Fitting a nanobody to a DUF2218 domain

A binder at this site must cover a patch of nonpolar side chains and glycines while accommodating the charged residues around it, which are costly to strip of water. The target is a DUF2218 domain-containing protein from Actinoalloteichus, and the binder is a nanobody. All structures and outcomes here are computed predictions, not measurements.

Target sequence: MTELISDHGGHESRAFVPTHRAARYAKQLTNHFGHRVDAEWHEPVGTVRFGEGGVAVLTAEEGGLRMVATAPGSEGLATVERVVGDHLLKFATQDELRVEWVRTP

Starting nanobody: QVQLVESGGGLVQPGGRLRLSCAASGFTFLFTDFQWYRQSPGTERELVAAIGFPRNKTDYGDSVKGRFTISRDNAKTTVYLEMNSLKPEDTATYYCSAEDFWDDYWGRGTQVTVSS

Computed backbone of the complex, before any changes:
Amino acid sequence: MTELISDHGGHESRAFVPTHRAARYAKQLTNHFGHRVDAEWHEPVGTVRFGEGGVAVLTAEEGGLRMVATAPGSEGLATVERVVGDHLLKFATQDELRVEWVRTP
Amino acid sequence: QVQLVESGGGLVQPGGRLRLSCAASGFTFLFTDFQWYRQSPGTERELVAAIGFPRNKTDYGDSVKGRFTISRDNAKTTVYLEMNSLKPEDTATYYCSAEDFWDDYWGRGTQVTVSS
């Protein structure tokens, strides 16, 4: 196996959220989670590590916010999806954002 | 639904040992902070021990430090309180509590009585 891309665990989900405030939200989310878990912001990327439960990577791109969740288990992945998605929507009071996660095979 | 169910309480003599269990069900164990609290009638509920997500950092009340140990078993979704060198003043109802990214949760408690 030459492609070992799952340093984040065995399960992965992705969401892209259109917004012109991607950098603001990525930084805000990363800093918020950093009060409780290991998180670091290095623009345009925030990385949030939930210990054994999983990882979220938040990338500010042109046109929107890319979010990648990984976890060793499917329940952990679902939790990362919900934690990140719920908090983004809570912070995004000026936008009508929708978060749709797509699990990758 | 989140549920916390304590067990392992009982009557024990001074100097004795007990192990309390808190079975957590319904979702997010790996993403959750857990605590043990205790309360005697007529007193305020006090923190006994805490174990934090994600690094399992522990903290203890001064009166139990060195005698009690909190731990968690992620595979069994269970939090434990090992209680050694028990004293009459440890007599209380012991409550398991949890905090995830959305809410706080409480069990209904288990009674520990330390008496001759």

Numbering is sequential along each chain, not by an antibody scheme. All three binding loops meet the target: CDR1 includes Phe31, CDR2 includes Phe53 and Pro54, and CDR3 includes Phe101 and Trp102. Every edit is in the binder. Each mutant is built on the running best, initially the starting nanobody, and compared with it.

Problem 1. In CDR2, Pro54 rests against target Val37 and Gly51; in CDR3, Phe101 touches target Phe33, Arg36, Phe50 and Val83. Does P54Y/F101S give better affinity than the running best has?

Solution. No, predicted affinity is far poorer, and no reliable pose emerges. Small, polar serine probably leaves a nonpolar surface uncovered, though the bulky tyrosine may share the blame.

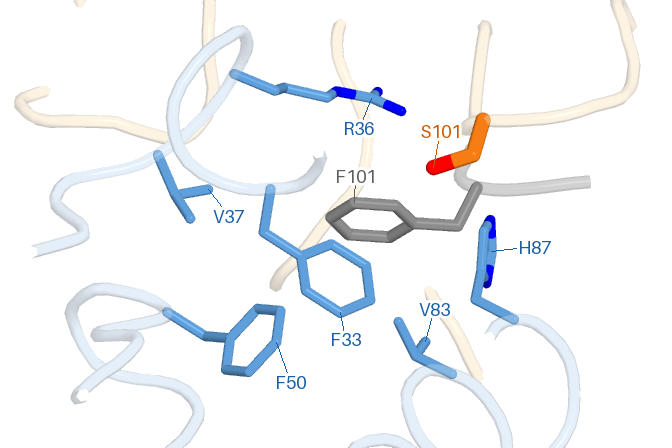
F101S overlaid on the earlier pose near target Phe33, Phe50 and Val83, with the old side chain gray, the new one orange and target residues blue. These views use one predicted model apiece and draw its polar contacts as dashes; the text goes by what most predictions agree on, which may be fewer bonds.

Problem 2. Phe31 in CDR1 lies among target Phe50, Gly53, Gly76, Thr79 and Val80. You need a binder at least as good as the running best. Does F31V clear that bar?

Solution. No, it is predicted to fall far short, and its placement is uncertain. Valine is nonpolar too, but probably too short to span the target's strand and helix as the ring does.

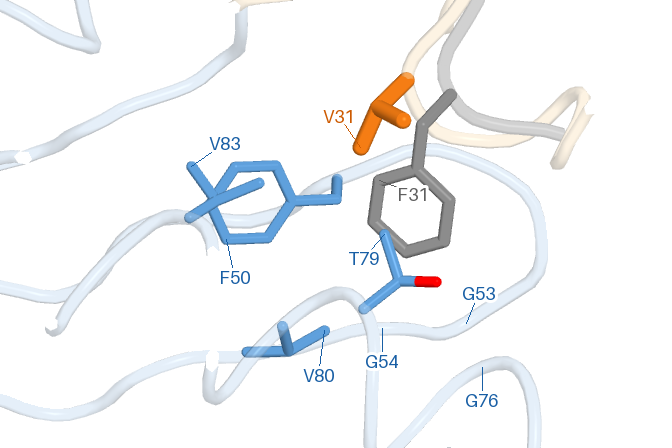
F31V beside target Phe50, Gly76, Thr79 and Val80.

Problem 3. P54G removes the proline ring that meets target Val37 and Gly51. Would you estimate that it improves, impairs or maintains binding?

Solution. It likely improves binding, and P54G joins the running best. Glycine only grazes target Arg36, Val37 and Gly51, so added packing is an unlikely explanation. Freedom from proline's backbone constraint may let CDR2 settle better.

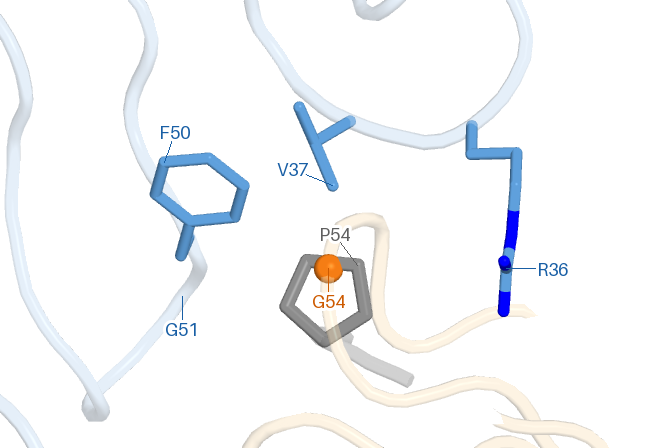
P54G beside target Arg36, Val37 and Gly51.

Problem 4. Binder Phe31 spans target strand and helix, while Arg55 in CDR2 hydrogen-bonds to the backbone of target Gly34. Is F31L/R55W worth pursuing for binding?

Solution. No, it is predicted to bind far worse. Leu31 keeps target Phe50, Gly53 and Thr79 but loses Gly76 and Val80, and Trp55 leans on target Asp38 without the old hydrogen bond. Either change could account for the decline.

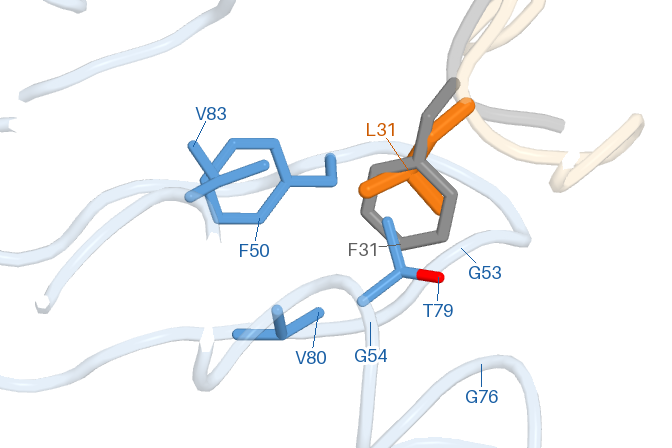
F31L beside target Phe50, Gly76, Thr79 and Val80.

Problem 5. Binder Arg55 bonds to target Gly34, and Asp100 in CDR3 makes a backbone hydrogen bond to target Arg36. Does R55G/D100G give better affinity than the running best has?

Solution. No, predicted affinity is far poorer, with no dependable pose. Glycine can still make backbone bonds, but losing both side chains may loosen the loops and remove an anchor. The two effects cannot be separated here.

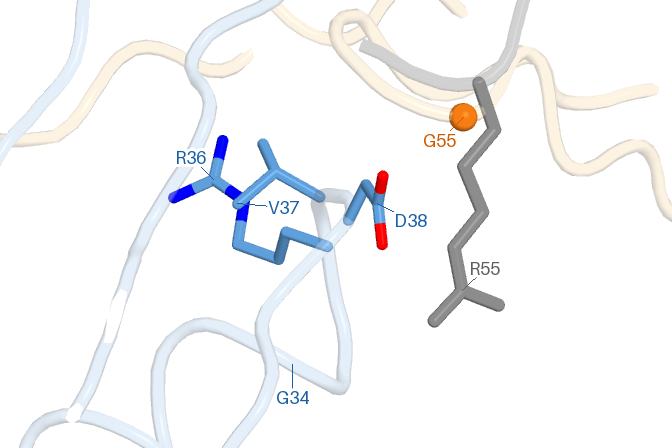
R55G beside target Gly34, Arg36, Val37 and Asp38.

Problem 6. Leu30 in CDR1 touches target Glu52 and Gly53, while Phe53 in CDR2 covers target Val37 and Phe50. Is L30A/F53D at least as good as the running best?

Solution. No, it falls far short in the prediction and cannot be placed with confidence. Aspartate would bring charge to a nonpolar patch, and alanine offers less surface than leucine; either may hurt.

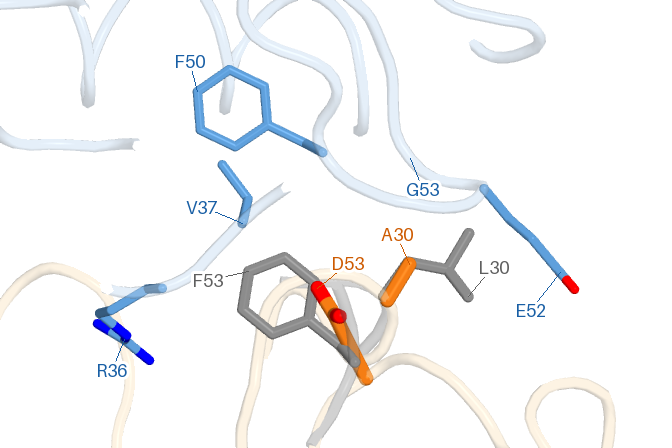
L30A/F53D overlaid on the earlier pose near target Val37, Phe50, Glu52 and Gly53.

Problem 7. Binder Phe53 contacts target Val37 and Phe50, and binder Phe101 now contacts target Phe33, Arg36, Phe50, Val83 and His87. Does F53M/F101Y improve, impair or maintain binding?

Solution. It likely impairs binding. Tyr101 keeps the same neighbors, while Met53 retains target Val37 but loses Phe50. The cost may lie in that missing ring contact or in burying tyrosine's hydroxyl.

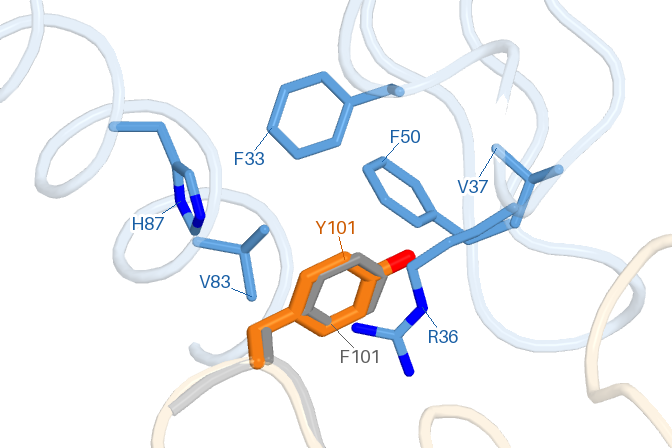
F101Y beside target Phe33, Arg36, Phe50, Val83 and His87.

Problem 8. Binder Gly54 brushes target Arg36, Val37 and Gly51. Is G54D worth pursuing for binding?

Solution. Not for binding, which is predicted to be about unchanged, so glycine stays. Asp54 touches target Gly51 and hydrogen-bonds to the backbone of target Asp38. Binder Phe101 gains a backbone hydrogen bond to target His87, while framework Asn74 loses its bond to target Glu52. These gains and losses may cancel.

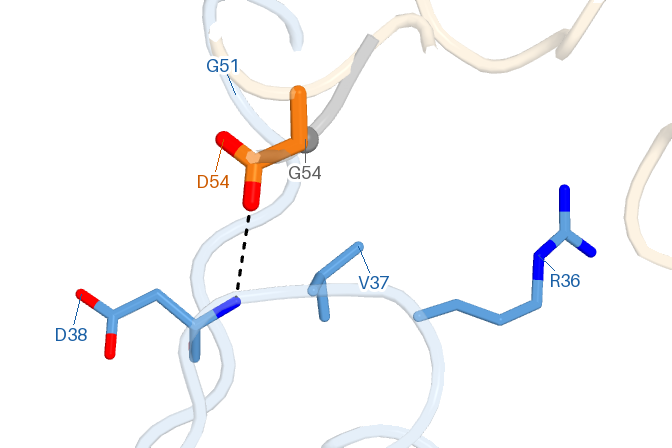
G54D beside target Val37, Asp38 and Gly51.

Problem 9. Binder Phe53 sits against target Val37 and Phe50, and the backbone of binder Asp100 bonds to target Arg36. Does F53L/D100G give better affinity than the running best has?

Solution. No, computed affinity is far poorer, and the pose is unresolved. Leucine may substitute badly for a flat ring, or glycine may make CDR3 too flexible. Neither edit is tested alone.

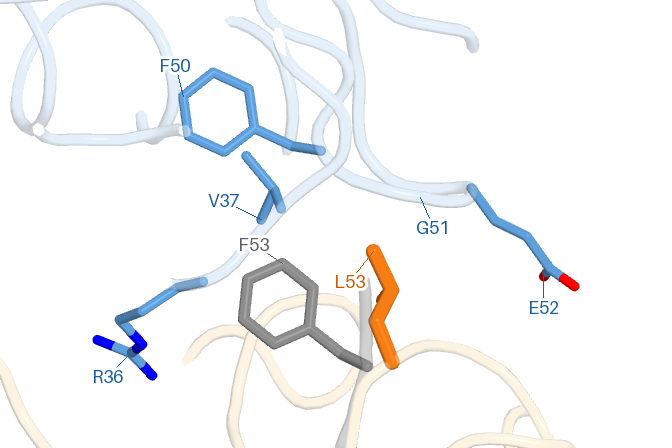
F53L overlaid on the earlier pose near target Val37 and Phe50.

Problem 10. Binder Phe101 nestles among target Phe33, Arg36, Phe50, Val83 and His87. Does F101N clear the bar set by the running best?

Solution. No, it is predicted to fall far short, with no trustworthy pose. This single edit isolates position 101, where a small polar amide probably cannot replace a ring among aromatic and aliphatic neighbors.

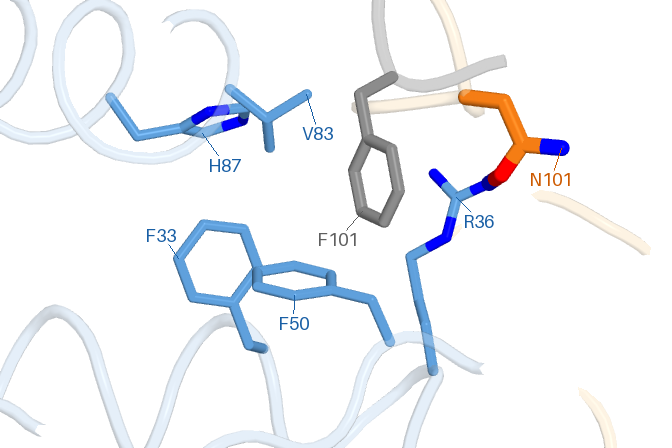
F101N beside target Phe33, Arg36, Phe50, Val83 and His87.

Problem 11. F31Y adds a hydroxyl to the ring touching target Phe50, Gly53, Gly76, Thr79 and Val80. Would you expect it to improve, impair or maintain binding?

Solution. It likely impairs binding. Tyr31 keeps those contacts and even hydrogen-bonds to the backbones of target Gly53 and Gly76, so contacts alone do not explain the result. Perhaps the new bonds fail to repay the cost of dehydrating and fitting the hydroxyl.

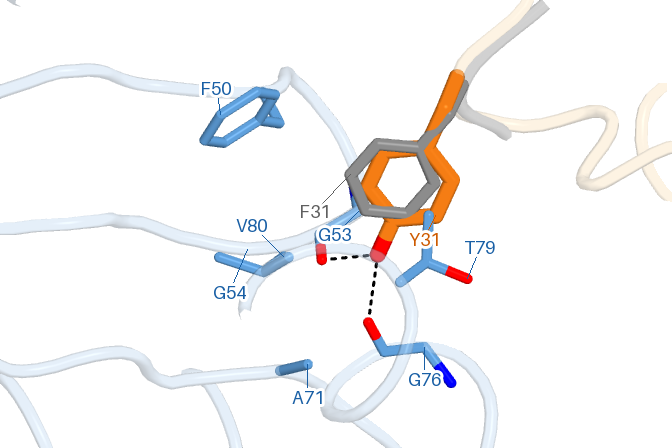
F31Y beside target Phe50, Gly53, Gly76 and Val80.

Problem 12. G54A adds a methyl group where the binder's glycine skims target Arg36, Val37 and Gly51. Is this mutant worth pursuing for binding?

Solution. Yes, it is predicted to bind better and becomes the running best. Ala54 settles against target Val37, plausibly supplying nonpolar contact without proline's constraint.

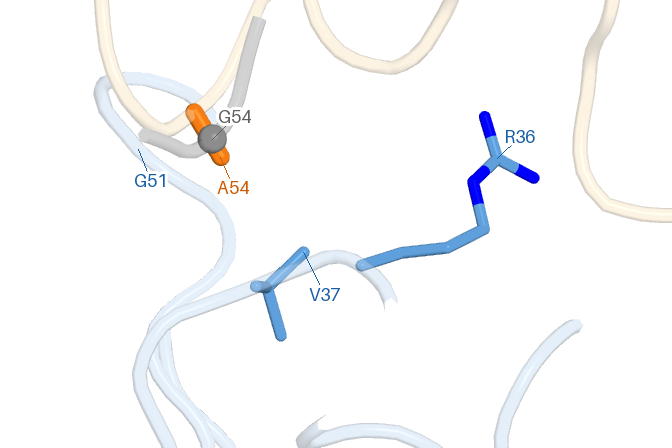
G54A beside target Arg36, Val37 and Gly51.

Problem 13. Phe27 in CDR1 makes only glancing contact with target Glu75. Does F27R give better affinity than the running best has?

Solution. No, predicted affinity is about equal, and Phe27 stays. Arg27 lies against target Glu75 without forming a salt bridge. Target Thr79 gains contact with binder Trp102 but loses its packing and hydrogen bond with binder Thr28, possibly an even trade.

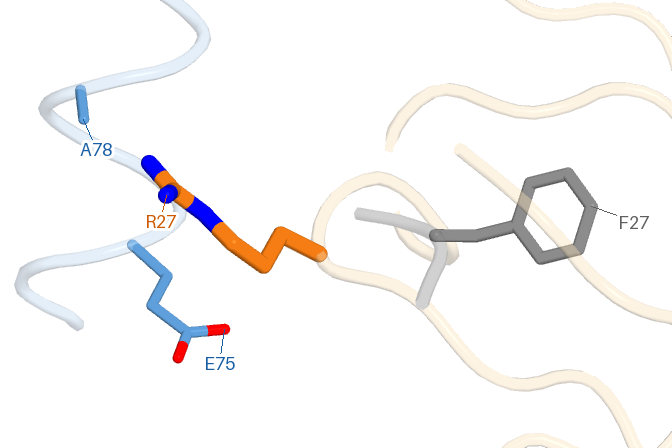
F27R near target Glu75 and Ala78, with the old binder overlaid on the new pose.

Problem 14. Thr28 in CDR1 touches target Glu75 and Thr79, hydrogen-bonding to the latter. Is T28I at least as good as the running best?

Solution. Yes, it roughly matches it in the prediction, but is not carried forward. Ile28 keeps both neighbors without the hydrogen bond, and binder Leu30 loses contact with target Gly53. Those interactions may matter little, or the added nonpolar surface may compensate.

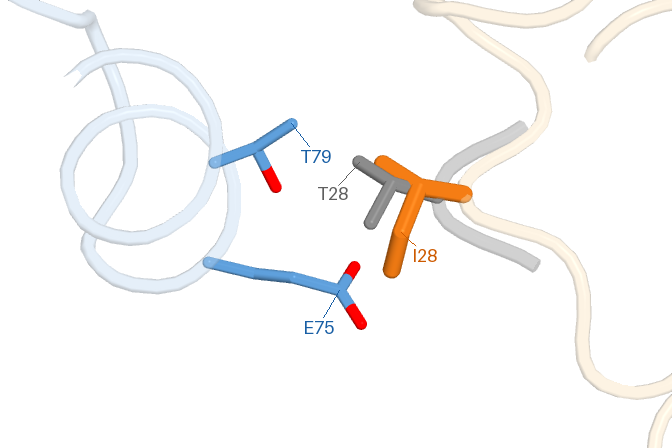
T28I beside target Glu75 and Thr79.

Problem 15. In the running best, Phe101 meets target Phe33, Arg36, Phe50 and Val83. Does F101D improve, impair or maintain binding?

Solution. It likely impairs binding severely, and no convincing pose appears. Despite the nearby target arginine, a carboxylate probably suits this largely nonpolar spot poorly.

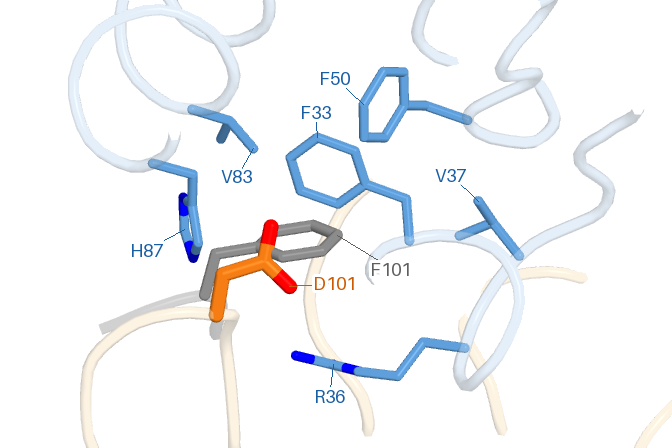
F101D overlaid on the earlier pose near target Phe33, Arg36, Phe50 and Val83.

Problem 16. Thr32 in CDR1 has no consistent target contact, while Ala54 in CDR2 touches target Val37. Is T32V/A54V worth pursuing for binding?

Solution. Yes, it is predicted to bind better, and both edits are kept. Val54 rests on target Val37, Val32 still lacks a steady target partner, and binder Arg55 loses hydrogen bonds to the backbones of target Gly34 and Val37. The contacts do not clearly explain the gain. Val54 may fit more snugly or Val32 may shape CDR1, but neither can be credited alone.

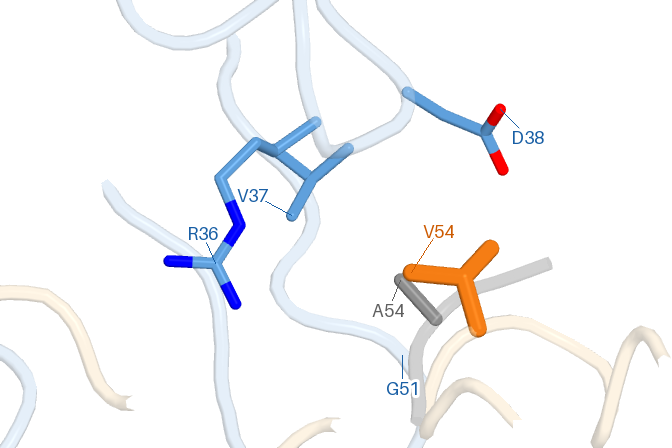
A54V beside target Arg36, Val37, Asp38 and Gly51.

The best design overall carries T32V/P54V relative to the start and is predicted to bind far better, with a confidently modelled interface.

Final nanobody: QVQLVESGGGLVQPGGRLRLSCAASGFTFLFVDFQWYRQSPGTERELVAAIGFVRNKTDYGDSVKGRFTISRDNAKTTVYLEMNSLKPEDTATYYCSAEDFWDDYWGRGTQVTVSS

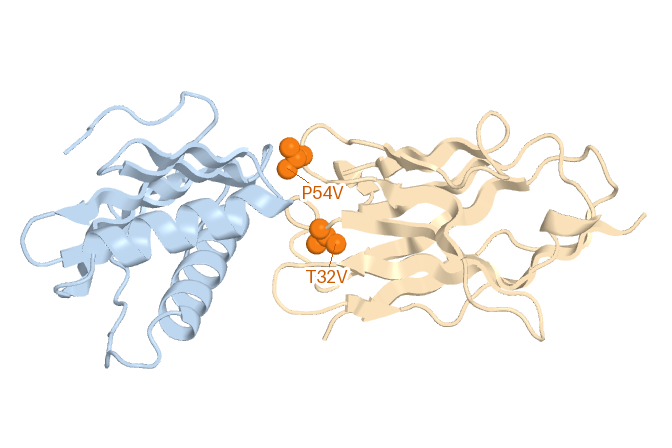
The final complex, with the target pale blue, the binder pale orange and the side chains changed by T32V/P54V as orange spheres.

The predictions favor three binder phenylalanines gathered around target Phe50. Phe31 and Phe101 have the clearest support: avoid shrinking the former or adding a hydroxyl to it, and avoid small polar or charged replacements for the latter. Phe53 also seems worth keeping, although it is only ever changed alongside another residue.

Around these rings, the final model has salt bridges from binder Asp33 to target Arg36 and from binder Arg55 to target Asp38. The backbones of binder Glu99 and Asp100 also hold target Arg36, and binder Trp102 covers target Arg82 and Val83 while hydrogen-bonding to Asp86. None of these binder residues is tested alone, but both mutants with glycine at 100 fare badly. Binder positions 27 and 28 tolerate the replacements tried.

At binder position 54, the predictions favor a small nonpolar side chain against target Val37 in place of proline: alanine or, better still when paired with Val32, valine.